# Mutating a minibinder against acetate--CoA ligase

The target is a chordate acetate--CoA ligase, the enzyme that converts acetate to acetyl-CoA, and the sequence used may be a single domain of it. The site is a largely hydrophobic surface of strands and helices, bordered by loops and polar residues.

Target sequence: MPILNHLVLFSVPQCVLRHHAVADCAVVGQEDALKGHVPFALCVLRDDVKKEEEKILEDIVEQVRNNIGPVAAFQKGVFVKQLPKTRSGKIPRSALSALVSGKPYKITPTIEDASVFKHIEEVLKKN

Starting 63-residue minibinder: SLSRRAELILKEAVEALSAMWEEIQRRRAAGGGDDDDDDEETEAERRFRIAFRDILSFLLSAA

Co-folded model of the target and the binder:
């Protein structure tokens, strides 16, 4: 059953203006010694979202914990300014997985802007 | 602040998302190894990403 249909039917009047607050996202596996790979989200917000990224993350985590309890899917992630993409628009998922796992990663020549990886590293160090 | 109905729907949605993740990981383990297409997003992974984005956008609008 699509999760979206449940949320849309319940929240349509409230969500319409904010349906696309997340401009882009990638979810990759982060290595975890006990669980194998846990979901790690890298999300880009629209430019007109007014909240500070750190506070947004804190609010989301608190909201999930308060309403439904600790859930792995919403415990791991960062907001970033942009996602790295190949010239064809694909997300380099294995490189991102290695990056968020603190492992060496390779940037292939098909990547449009390799500096994005450095910016994500900087965000991860602050968090 | 969420209503009780919204909390119940959100709980079900996030639990479904977690089950989808476990199935994605189970399939990766069963498929084995070092396939060249590890960067290729499967249909299950695409559905997970879209559902995650929609739930996150809902939470942002509720905050």

Every structure and effect on binding described here is computed, not measured.

The binder lays two helices across the site, joined by an acidic loop that meets target R93 and S94. Each variant adds one mutation to the current lead, meaning the best design so far, and is compared with it.

## L60I

Binder L60, near the end of helix 2, rests against target A21 and I60. With isoleucine, the modelled interface improves, and this variant becomes the current lead. The new side chain keeps both partners and adds target I56, while binder S57 gains a hydrogen bond to the backbone of target V22. The different branching may seat this end of the helix better.

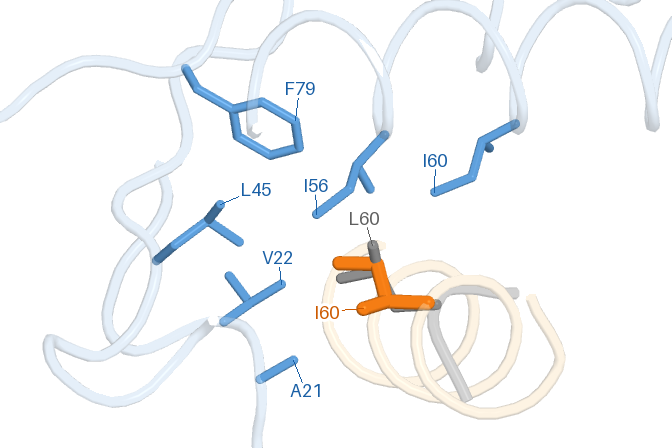
L60I, with the old side chain in gray, the new one in orange, and target residues including A21, I56 and I60 in blue. In every panel, a dashed line is a polar contact in that particular model; the text goes by what most predictions agree on, which may be fewer bonds.

## I55L

Binder I55 in helix 2 touches target F74. The modelled interface deteriorates with leucine, so I55 stays. Leucine still reaches F74, but the binder shifts and its I60 loses target I56. Even an isomer can apparently disturb packing further along the helix.

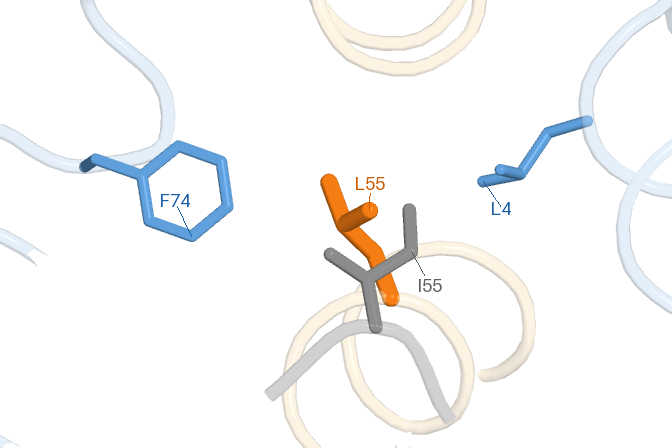
I55L beside target L4 and F74.

## D39H

In the binder's loop, D39 lies against target P92 and hydrogen-bonds to the backbone of R93 and S94 and to the S94 side chain. Histidine makes the modelled interface deteriorate sharply and is dropped. It finds no stable partner, and the binder moves. A bulky, mostly neutral ring probably cannot replace a compact carboxylate that accepts hydrogen bonds from closely spaced donors.

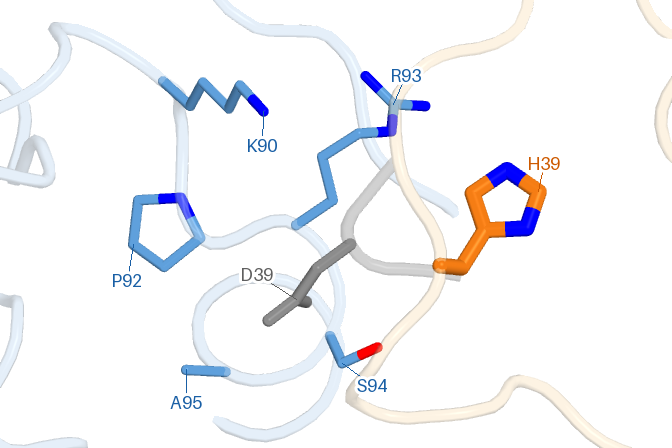
D39H with target P92, R93 and S94.

## T42S

Binder T42, also in the loop, has no lasting contact with the target. Serine leaves the modelled interface essentially unchanged and is not adopted. It has no lasting contact either, so the missing methyl group probably matters little, although binder I55 picks up target L4.

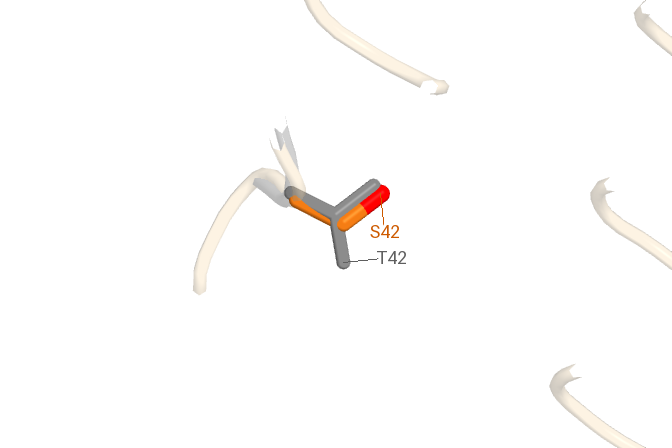
T42S, with no target residue near enough to show.

## L10Y

Binder L10 in helix 1 leans on target I68. With tyrosine, the modelled interface deteriorates badly, and leucine is retained. The ring touches target V64, I68 and F74, but binder E7 loses target N67, binder L56 loses target I60, and binder S57 loses its hydrogen bond. The extra bulk seems to make local contacts at the expense of the wider fit.

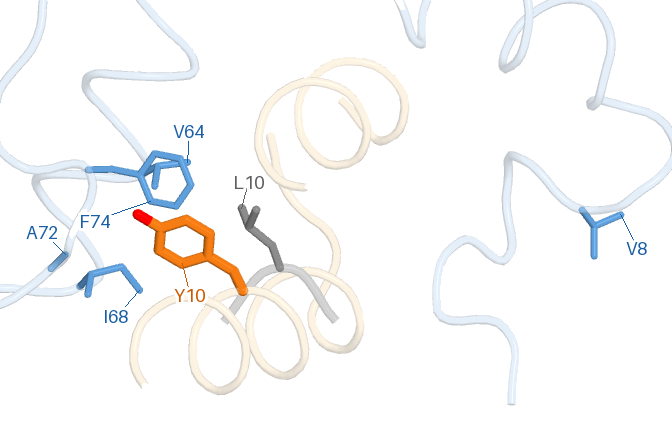
L10Y among target V64, I68 and F74.

## L59Y

In the current lead, L59 of helix 2 contacts target I60 and F74. The modelled interface deteriorates on mutation to tyrosine, which is set aside. The ring lies against target V64 and I68 instead, and the same E7, L56 and S57 contacts disappear from the binder as with L10Y. This suggests limited room against the target helix.

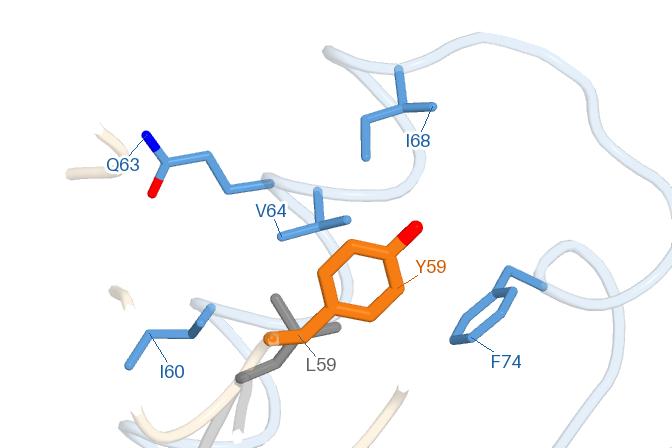
L59Y with target I60, V64, I68 and F74.

## L56Y

Binder L56 in helix 2 nestles among target V22, C43 and I60. Tyrosine causes a large deterioration of the modelled interface and is rejected. It keeps V22 and C43 and reaches target F74 and F79, but the binder is displaced, with its L10 and L17 losing target I68 and F74, respectively. The pocket is probably too tight for a ring with a polar tip.

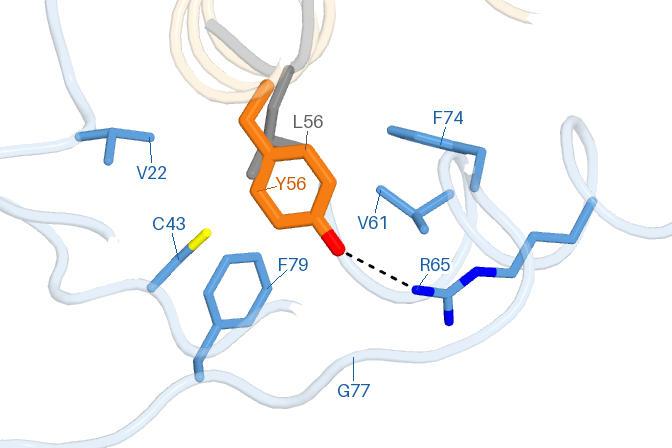
L56Y surrounded by target V22, C43, F74 and F79.

## S57D

Binder S57 in helix 2 hydrogen-bonds to the backbone of target V22. The modelled interface holds about level with aspartate, so serine remains. Aspartate bonds to the backbone of target A21 and V22 and lies against V22, whose backbone also gains a bond from binder R53. The cost of partly burying a charge may cancel these additions.

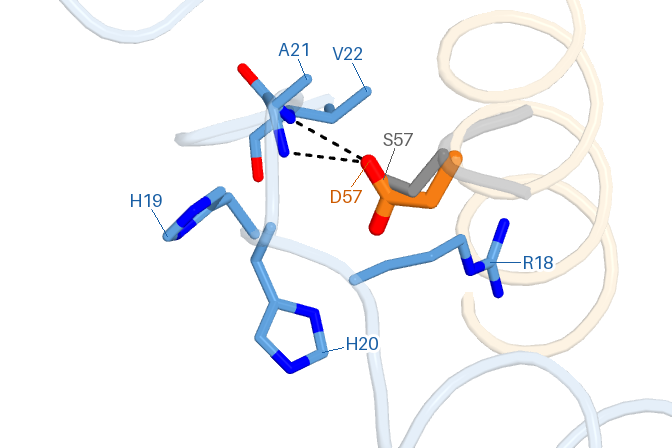
S57D beside target H20, A21 and V22.

## V14A

From helix 1, binder V14 meets target I68, V71 and F74. When it is trimmed to alanine, the modelled interface deteriorates, so valine is kept. Only the F74 contact survives, and nothing is gained elsewhere. The likely cause is an underfilled hydrophobic patch.

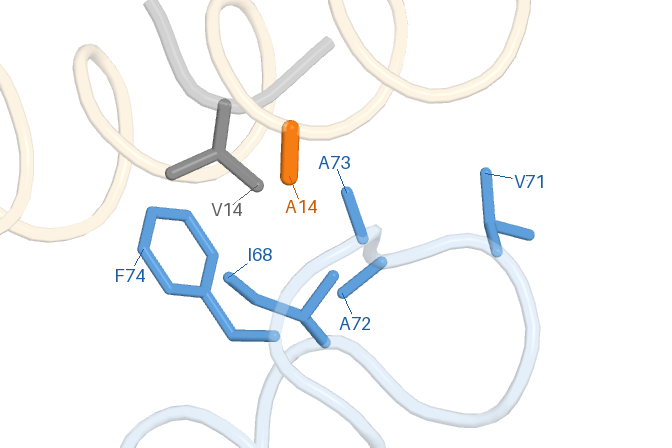
V14A facing target I68, V71 and F74.

## L56I

This variant puts isoleucine in place of binder L56, the neighbor of target V22, C43 and I60. The modelled interface deteriorates, and the current lead stands. Isoleucine touches target V22 and F74, while binder S57 loses its hydrogen bond and binder I60 parts from target I60. Branching next to the backbone seems to suit this pocket less well than leucine's shape.

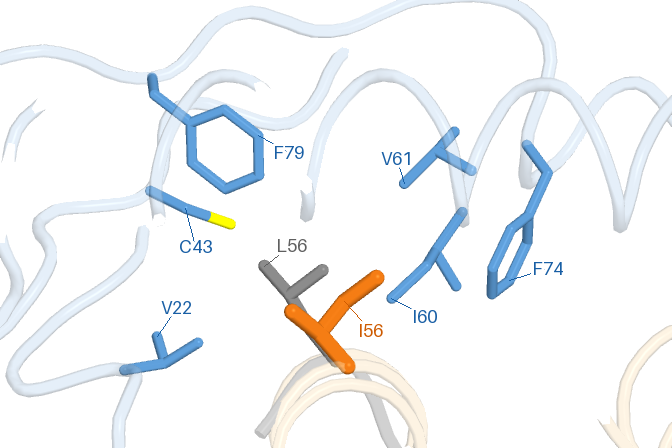
L56I with target V22, C43, I60 and F74.

## S57L

Leucine replaces binder S57, removing the hydroxyl at a position bonded to the backbone of target V22. The modelled interface deteriorates, and the mutation is discarded. Leucine touches V22 without that bond, the binder shifts, and its F52 loses target V27. Exposed target backbone here probably prefers a polar partner.

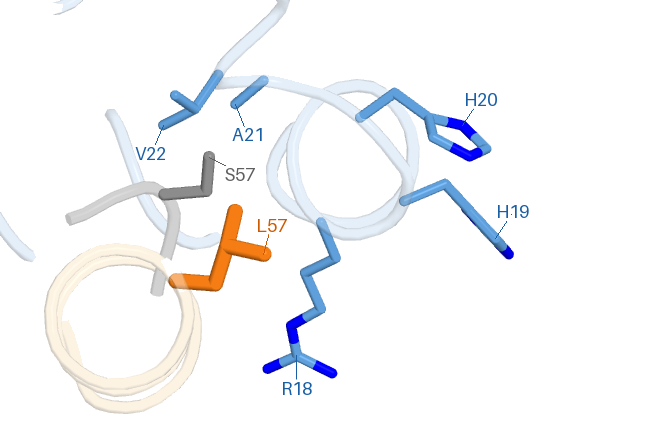
S57L next to target H20, A21 and V22.

## D39E

Binder D39, the loop residue engaging target P92, R93 and S94, is lengthened by one methylene. Despite the conserved charge, the modelled interface deteriorates, and aspartate stays. Glutamate loses the bond to the S94 backbone but preserves the other contacts. Together with D39H, this suggests that precise reach matters as well as charge.

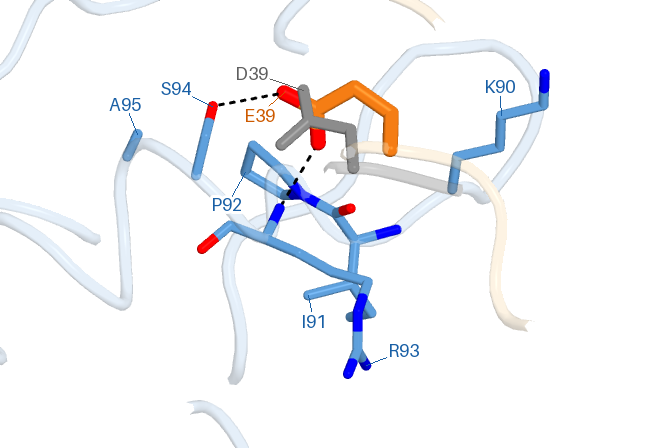
D39E against target P92, R93 and S94.

## L59A

Binder L59, which touches target I60 and F74, is cut back to alanine. The modelled interface improves, giving a current lead with both L60I and L59A. Alanine sits against target V64, as does binder L2. Binder I60 reaches target L57, and binder R53 bonds to the backbone of target V22, although binder L10, L17 and L56 give up some hydrophobic contact. A small side chain may let the helix settle better, consistent with tyrosine's poorer result.

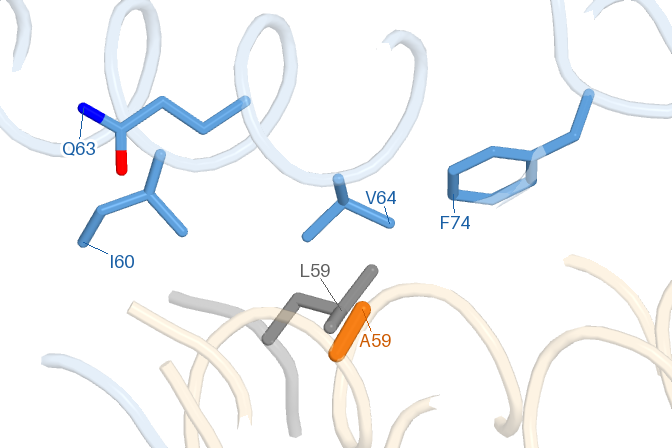
L59A near target I60, V64 and F74.

## R53L

Binder R53 in helix 2 now bonds to the backbone of target V22 and rests on target C25. With leucine, the modelled interface is about the same, so arginine is retained. The C25 contact persists without the hydrogen bond. Changes elsewhere, including a new bond between binder E7 and target N67, may compensate.

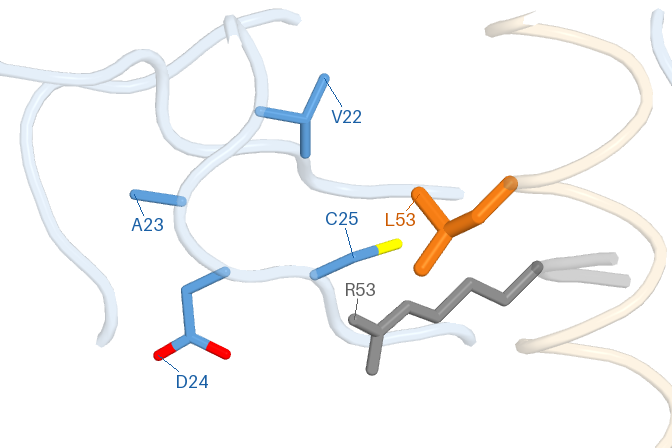
R53L alongside target V22, A23, D24 and C25.

## S61A

At the end of helix 2, binder S61 only grazes target R18 and H19. Alanine makes no appreciable difference to the modelled interface and is not carried forward. It has no persistent target contact, suggesting that the serine hydroxyl contributes little.

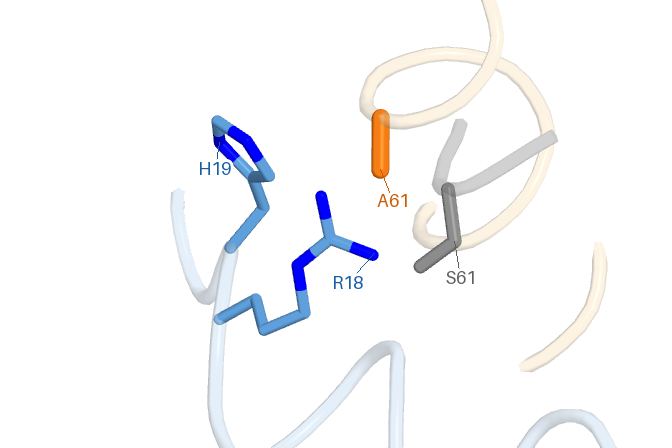
S61A with target R18 and H19.

## L10W

Binder L10, now just brushing target V64 and I68, becomes tryptophan. The modelled interface deteriorates severely, and leucine stays. The variant cannot be placed reliably on the target, so its contacts are unknown. Given the tyrosine result, a large aromatic probably does not fit here.

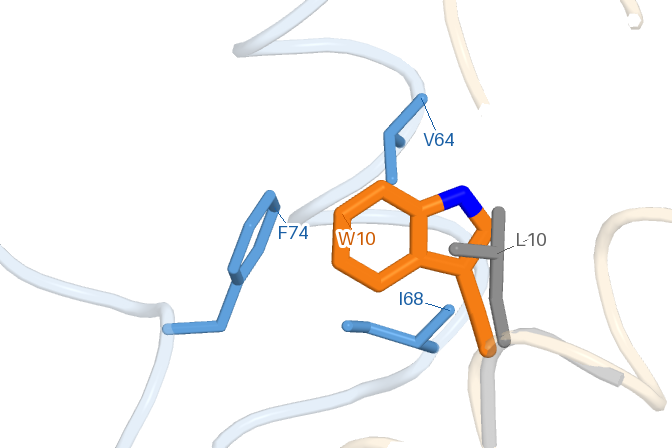
L10W superimposed on the earlier design's pose, with target V64, I68 and F74.

## S57N

In the current lead, binder S57 makes only glancing contact with target H19. With asparagine, the modelled interface improves, and the mutation is kept. N57 lies against target H20 and V22 and hydrogen-bonds to the backbone of A21 and V22. Binder I60 gains target A21 and V61, and binder L10 regains target I68, though binder R53 loses its backbone bond. The amide plausibly offers aspartate's bonding without its charge, but the two were tried in different leads.

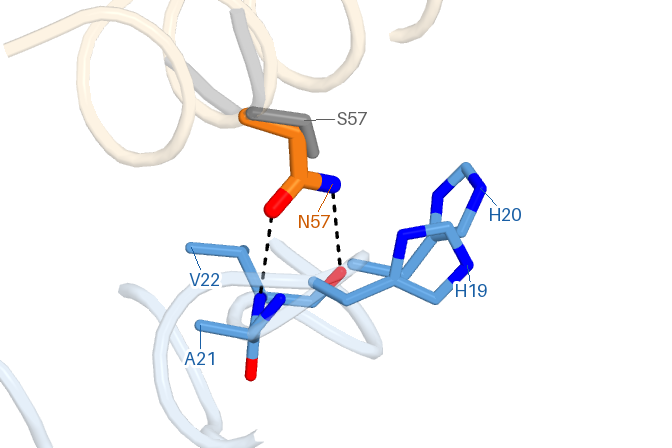
S57N beside target H19, H20, A21 and V22.

## L60I, L59A and S57N together

The best design overall carries these three helix 2 mutations, and its modelled interface is confidently predicted and greatly improved over the start.

Final sequence: SLSRRAELILKEAVEALSAMWEEIQRRRAAGGGDDDDDDEETEAERRFRIAFRDILNFAISAA

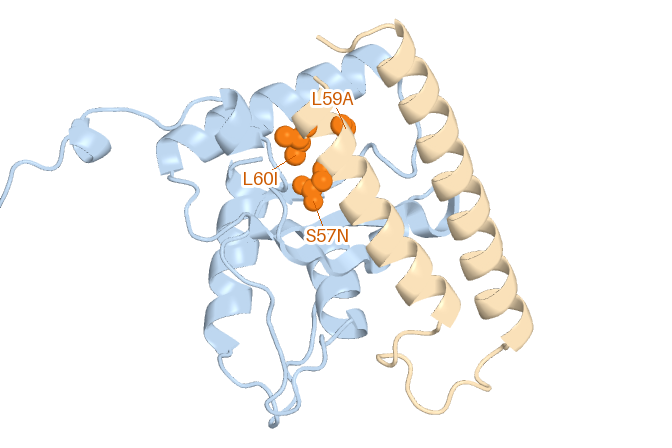
The final complex, with the target in pale blue, the binder in pale orange, and the S57N, L59A and L60I side chains as orange spheres.

## What this target wants from a binder

The predictions favor a hydrophobic core of closely fitted aliphatic side chains: binder L10 against target I68, V14 against target V71 and F74, and L56 against target V22 and F74. Binder W21, F48 and F52 cover the target's strands, and binder E41 and E45 form salt bridges with target R93. Those positions were never mutated, so their importance is inferred from contacts alone.

Where the target exposes backbone, the predictions favor short hydrogen-bonding side chains: aspartate at binder 39 for target S94, and asparagine at binder 57 for target A21 and V22. Near the end of helix 2 they favor alanine at 59 and isoleucine at 60, while binder positions 42, 53 and 61 tolerate the substitutions tried.

For predicted binding, the binder changes to avoid are large aromatics at 10, 56 and 59, alanine at 14, altered branching at 55 and 56, leucine at 57, and a longer or bulkier residue at 39. Throughout the modelled site, fit appears to matter more than how many target residues a side chain touches.